Designing a minibinder for a DUF3846 domain

A single phenylalanine, the only aromatic residue in the binding site, sits with a few other hydrophobic residues among many acidic side chains. This site belongs to our target, a DUF3846 domain-containing protein from Eubacteriales. Every structure and binding effect described here was computed rather than measured.

Target sequence: MSKIKVLVVEPNRNPYVKEIRPTLKEEQKIVGGLIEPVDLDENGEIVLICNEKGKVNRMQPNRYVPQIEDTVFGTFFLCGGEGEDFSSLSGQQIFYFRNYFAVGNPLDIGKGRSSCR

Starting binder, 73 residues: MTLALARAIVDHIEEGRYRWRAQRLLKRLPSSQPSLSPEEAEAWIRVLRDARADAPPEFHAAYDEFVRLVEAR

The predicted pose of the binder on its target:
Amino acid sequence: MSKIKVLVVEPNRNPYVKEIRPTLKEEQKIVGGLIEPVDLDENGEIVLICNEKGKVNRMQPNRYVPQIEDTVFGTFFLCGGEGEDFSSLSGQQIFYFRNYFAVGNPLDIGKGRSSCR
Amino acid sequence: MTLALARAIVDHIEEGRYRWRAQRLLKRLPSSQPSLSPEEAEAWIRVLRDARADAPPEFHAAYDEFVRLVEAR
């Protein structure tokens, strides 16, 4: 199983690229428990993987994600979606989301656009 | 194989990764009288068997029945 490039988003930290084997064990290790995958777009090209029980287990609030109209709790990661498989993000996708979820980004929805309060 | 069966399969799967795979397959089903191709049936069976392997034993009978129903398509 070849590794895929994912973008990891930790609370109050800038996103970073990680290469993982797309196995349950590695995916669960990142989010700290059972995973909840959610497609961010109609075509399922970008998938957000978070902890299934992040709210219930009172994990730290991380980012508000407008595409799902919800706040994600705890560490999550983004990957690609191809058919029924998680896949690598492209360089353009990594560039976009690294900036989108950057701490202090004026467009950062999860930070409540802190520069606009 | 019906939309009702497909929805029941998705609802039964507890593990998020396999449930996500099944949801992707469900999106591809036509809204009227879906007839599974051999390739589609194999994809559904593969998800069911992968999910079964990670499921507690008390859920295995339901997964086995779902496989049988998909095979009967």

The starting binder approached mainly through its second helix. Its Trp20 lay against the target's Phe86, Pro37, Val47, Glu84 and Asp85, and hydrogen-bonded to Asp39. Around this tryptophan, binder Arg17, Arg19, Arg24, Lys27 and Arg28 paired with target carboxylates. Each mutant was compared with the parent sequence, meaning the best design up to that point.

The first mutant, E15V with D54E, left predicted binding about the same. In a binder loop, Val15 rested on target Leu24 as the glutamate had, while in the third helix the longer Glu54 made fuller contact with that leucine. Binder Arg21 also gained a hydrogen bond to the backbone of target Glu84. These adjustments apparently added little, and the parent sequence was kept.

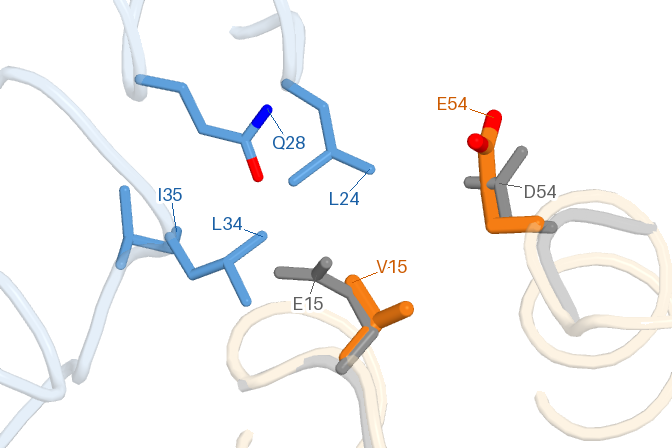
E15V and D54E near target Leu24, Leu34 and Ile35, with old side chains gray, new ones orange and target residues blue. These views use one predicted model apiece and draw its polar contacts as dashes; a bond that most other predictions lack is treated as absent in the text.

R24E, L25I and K27E together produced a large predicted loss. Binder Arg24 and Lys27 had formed salt bridges with target Asp39, and Arg24 had also hydrogen-bonded to the backbones of target Gly44 and Gly83. Binder Leu25 had leaned on target Glu84. The mutant could not be placed reliably, plausibly because two attractions to Asp39 had become repulsions.

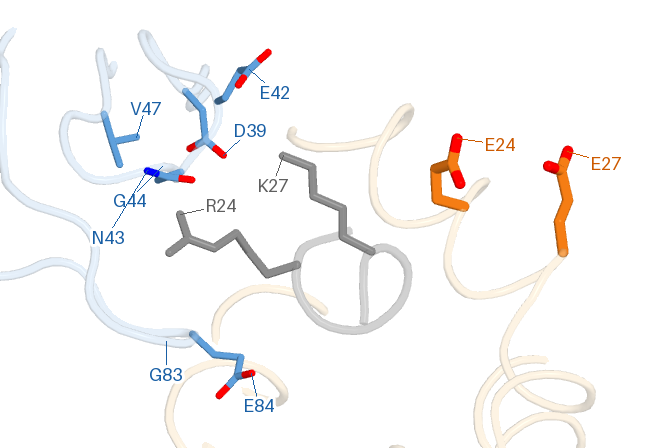
R24E and K27E, overlaid on the parent's pose, beside target Asp39, Gly44 and Gly83.

With R21M and R24V, predicted binding was far weaker. Binder Arg21 had lain against target Glu84, so both mutations removed positive charge facing acidic residues. Valine also lacks the reach and hydrogen-bond donors of Arg24. Either change might explain why no convincing complex emerged.

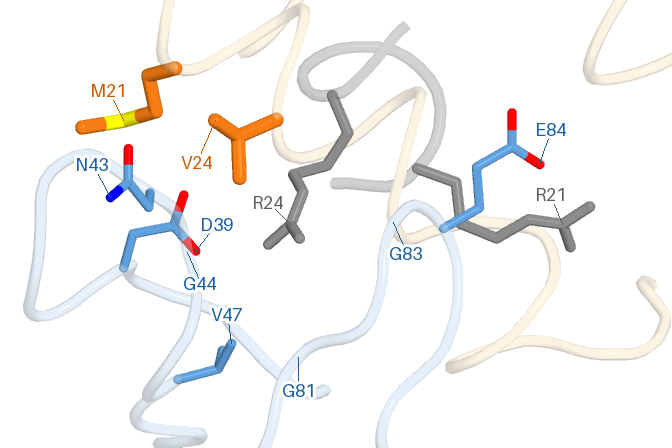
R24V and R21M near target Asp39, Gly83 and Glu84.

The pair R24I and D54E was expected to reduce affinity greatly. The binder's position became uncertain, and since D54E had been tolerated in the first mutant, suspicion fell on R24I. Isoleucine offers bulk, but can neither pair with target Asp39 nor donate side-chain hydrogen bonds to the target's backbone.

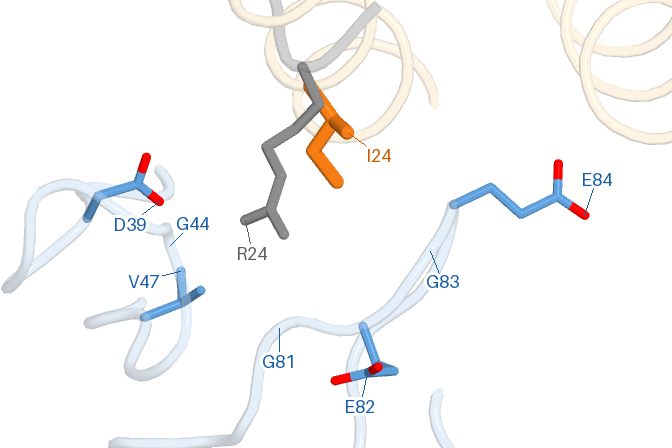
R24I among target Asp39, Gly44, Val47 and Gly83.

Combining R24V with K27H also gave a large predicted loss. Both binder residues that had bridged to target Asp39 were gone, and no dependable binding mode remained. Histidine, shorter than lysine and mostly uncharged at neutral pH, was probably a poor substitute.

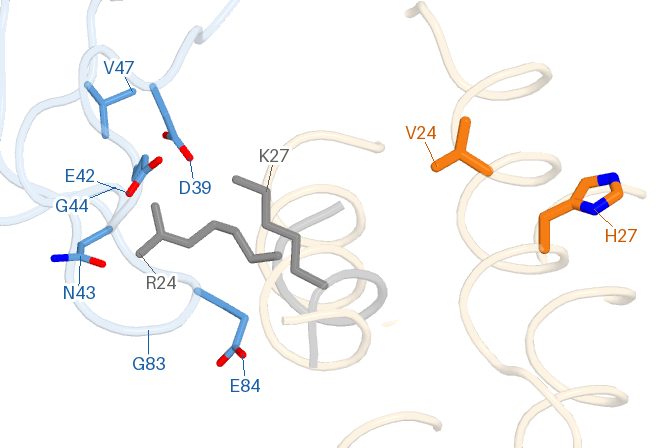
R24V and K27H, overlaid on the parent's pose, near target Asp39, Glu42 and Gly44.

For E15R, R24Q and R28H, predicted binding was much weaker. Glutamine can donate hydrogen bonds but carries no charge, and R28H removed the arginine paired with target Glu84. An extra arginine in the binder's loop, where Glu15 had touched target Leu24, evidently did not compensate. The modelled complex was too uncertain to reveal new contacts.

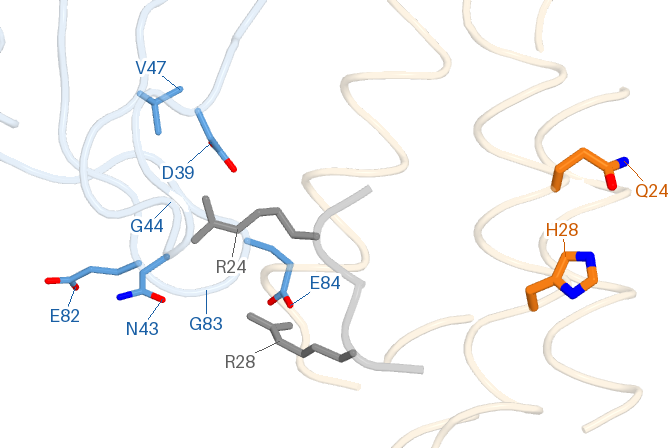
R24Q and R28H, overlaid on the parent's pose, with target Asp39, Gly83 and Glu84.

E15M with G16R brought a predicted gain. At the start of the binder's second helix, Gly16 had only skimmed the target, whereas Arg16 lay against target Glu36 and Glu52 and formed salt bridges with both. Binder Met15 merely brushed target Leu24. The new charge pairs were the likelier cause, although the mutations were not tested separately. This mutant became the parent sequence.

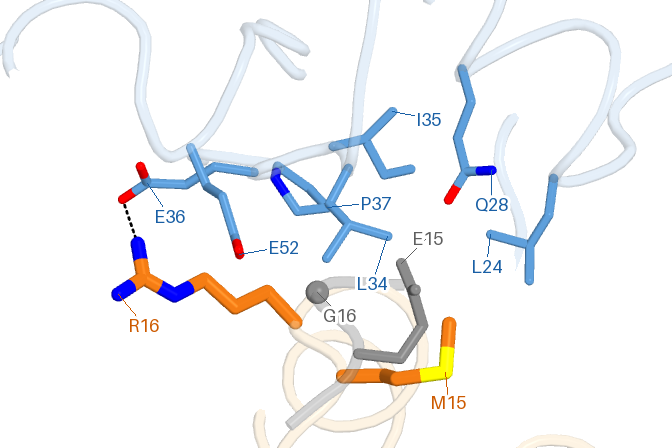
G16R and E15M with target Leu24, Glu36 and Glu52.

The next mutant carried R21F, R24K and L25E, and its predicted binding was far weaker. No clear docking position was found. Lysine retained the charge at binder position 24, but lacks the broad guanidinium group that lets arginine bond to several partners at once. The other mutations removed a positive charge and added a negative one where the binder had met target Glu84, so the blame could be shared.

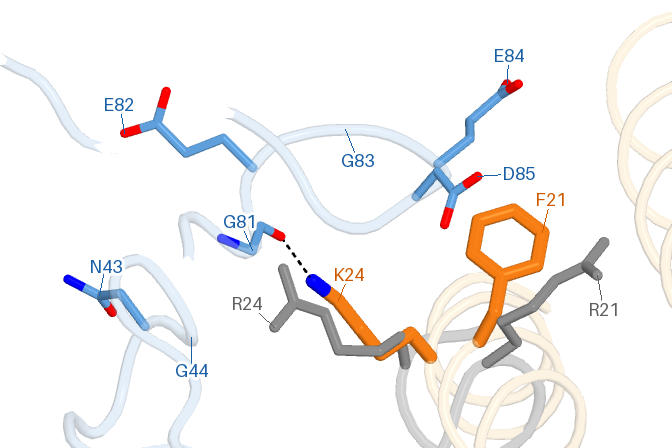
R24K and R21F near target Gly44, Gly83, Glu84 and Asp85.

Y18E, R24D and D54N were expected to reduce affinity sharply. Binder Tyr18 had covered part of target Leu24, which binder Asp54 only grazed. The mutant had no reliable placement, perhaps because it both lost that aromatic contact and set a carboxylate opposite target Asp39.

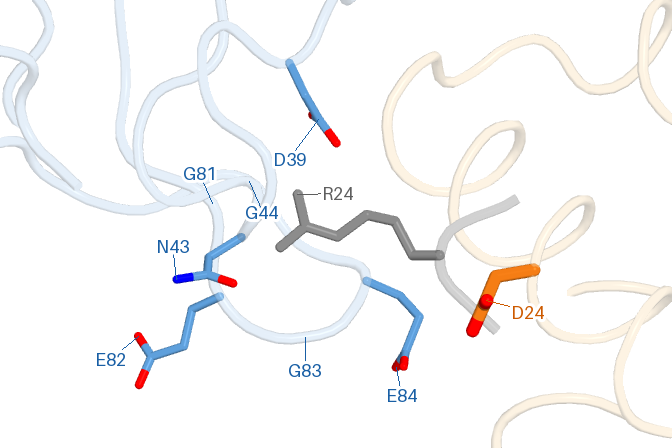
R24D, overlaid on the parent's pose, beside target Asp39, Gly44 and Gly83.

After Q23H and A43R, predicted binding was stronger. Neither residue at binder position 23 made steady contact with the target. Arg43, in the third helix, just reached target Glu84, which alanine had not, and binder Arg24 now also rested against that glutamate. Electrostatic attraction may have helped, but such light contacts did not fully explain the gain. Both mutations entered the parent sequence.

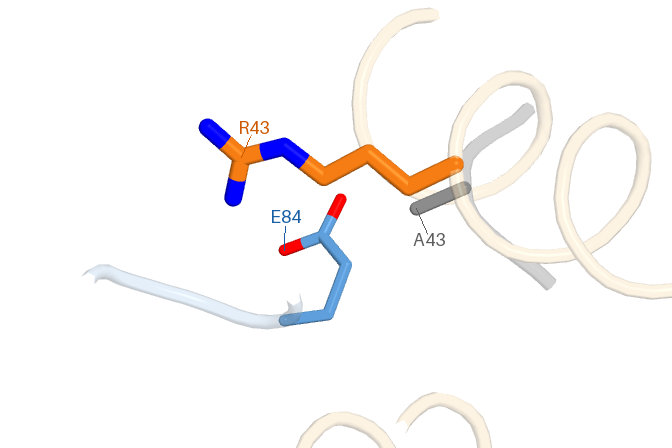
A43R beside target Glu84.

L29R with R43E led to a predicted loss. Binder loop position 29 had no lasting target contact before or after, but Glu43 placed a negative charge close to target Glu84. Elsewhere, binder Arg16 lost its salt bridge to target Glu52, and binder Arg17 lost its hold on target Glu27. Repulsion may have shifted the whole interface.

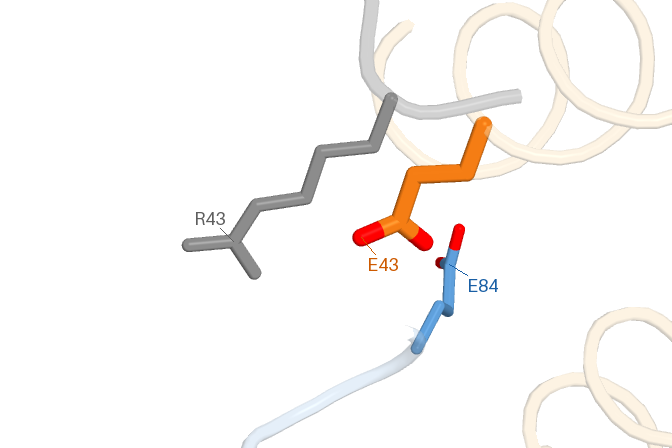
R43E beside target Glu84.

The mutations R16G, S31D and R43E also weakened predicted binding. Restoring glycine removed the salt bridges to target Glu36 and Glu52, while binder Asp31 and Glu43 added negative charge without making steady contacts. Binder Arg24 also lost its bridge to target Asp39. New bridges from binder Arg17 to target Asp85 and from binder Arg21 to target Glu84 apparently fell short of making up the difference.

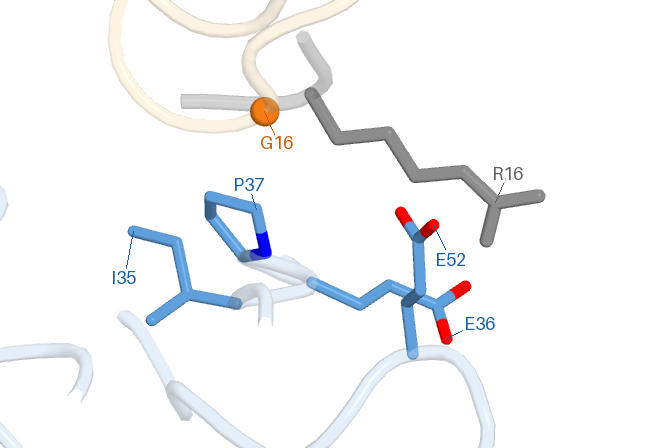
R16G near target Ile35, Glu36, Pro37 and Glu52.

R16I, R17K and W20I together caused a large predicted loss. Isoleucine at binder position 16 could form no salt bridges, and at position 20 it could supply neither tryptophan's broad ring nor its hydrogen bond to target Asp39. R17K at least preserved the charge that had paired with target Glu27. With no trustworthy complex to inspect, the three effects could not be separated.

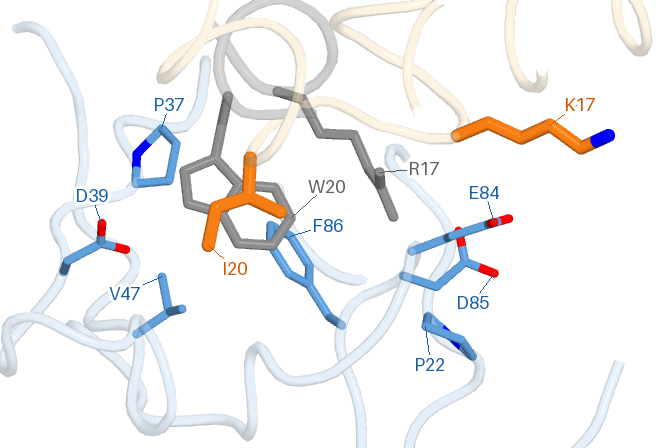
W20I and R17K with target Pro22, Pro37, Asp39, Val47 and Phe86.

H12F, M15N and R17K were expected to enhance affinity. Binder Lys17 kept the arginine's contacts: a hydrogen bond to the backbone of target Pro22, a salt bridge with Glu27, and packing against Leu24, Ile35 and Phe86. In the binder, position 12 of the first helix still made no steady target contact, and Asn15 lightly touched target Leu24 and Leu34. Binder Arg21 gained a hydrogen bond to the backbone of target Glu84 and binder Arg46 a salt bridge to its side chain, while binder Lys27 lost its bridge to target Asp39. A small repositioning may have been responsible, but no single mutation could be credited. All three passed into the parent sequence.

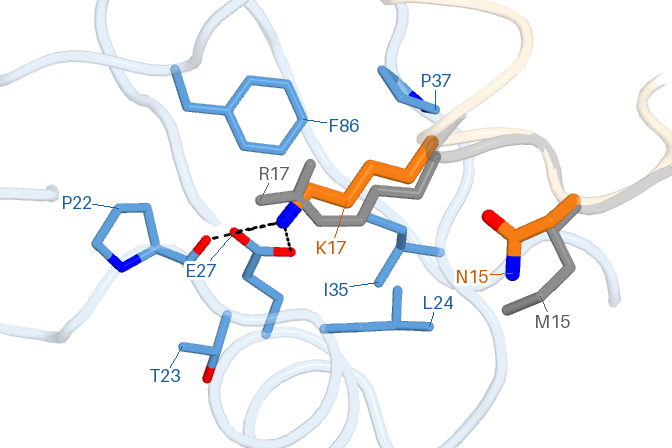
R17K and M15N with target Pro22, Leu24, Glu27, Ile35 and Phe86.

With K17H and W20L, predicted binding became far weaker. The binder no longer settled into a well-defined position. Histidine probably could not maintain the salt bridge to target Glu27, and leucine, like isoleucine before it, offered less surface than tryptophan and no side-chain hydrogen bond.

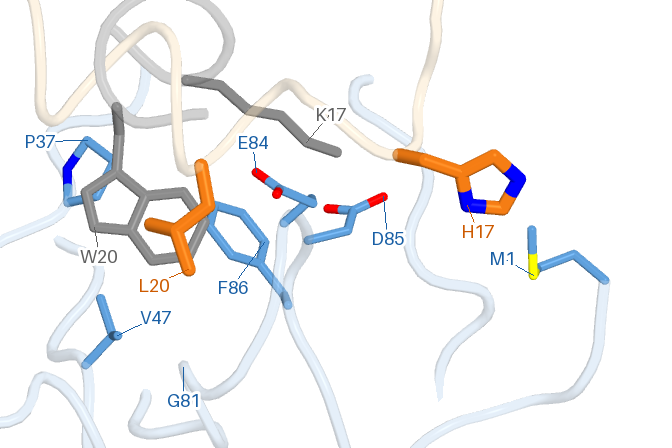
W20L and K17H near target Pro37, Val47 and Phe86.

K17L, R21S and R24Q resulted in a large predicted loss. The three binder residues had formed salt bridges with target Glu27, Asp85 and Asp39, respectively. Neutralizing them all likely removed much of the helix's attraction to the site, and no credible bound arrangement was found.

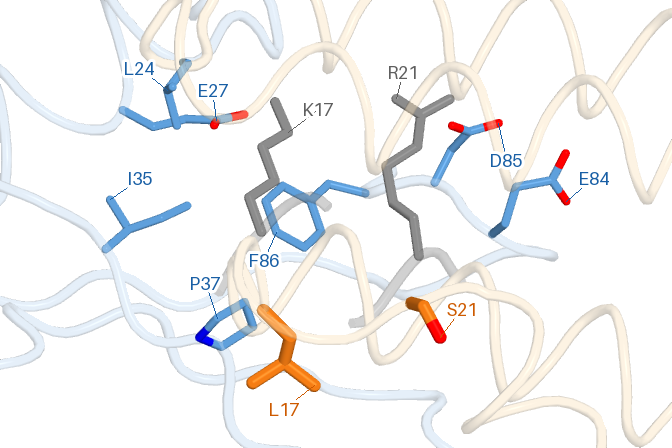
K17L and R21S, overlaid on the parent's pose, with target Leu24, Glu27, Glu84 and Asp85.

The best design overall differed from the start by H12F, E15N, G16R, R17K, Q23H and A43R. Its interface was modelled with confidence, and its predicted binding was far stronger than that of the starting binder.

Final sequence: MTLALARAIVDFIENRKYRWRAHRLLKRLPSSQPSLSPEEAERWIRVLRDARADAPPEFHAAYDEFVRLVEAR

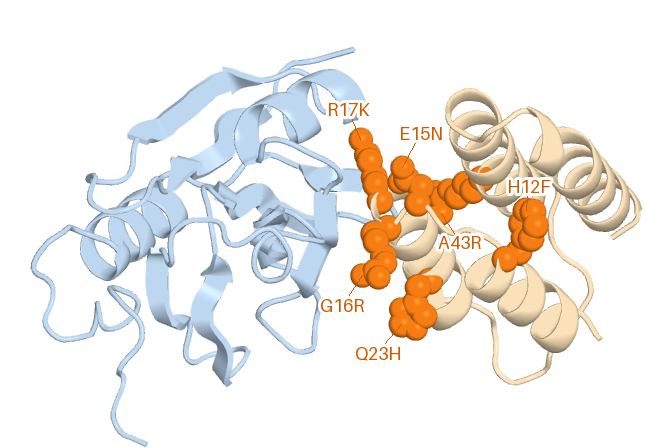
The final complex, with the target pale blue, the binder pale orange and side chains that differ from the start shown as orange spheres.

For this target, the predictions favored a helix presenting one large aromatic residue surrounded by long, positively charged side chains. Binder Trp20 covered the target's Pro37, Val47 and Phe86, while binder Arg24 linked target Asp39 to the backbones of Gly44 and Gly83. Every mutant that replaced either residue fared far worse, even with lysine at 24, although other mutations were always present.

Around that core, the predictions favored arginine at binder position 16 facing target Glu36 and Glu52, and lysine or arginine at 17 facing target Glu27. Binder Arg21, Arg43 and Arg46 gathered around target Glu84, and binder Tyr18 and Asp54 rested on target Leu24. Binder position 15 accepted varied side chains, and the salt bridge from Lys27 appeared dispensable. The changes to avoid, by these predictions, were shrinking the tryptophan, replacing Arg24, stripping positive charge from the second helix, and placing carboxylates opposite the target's Asp39 or Glu84.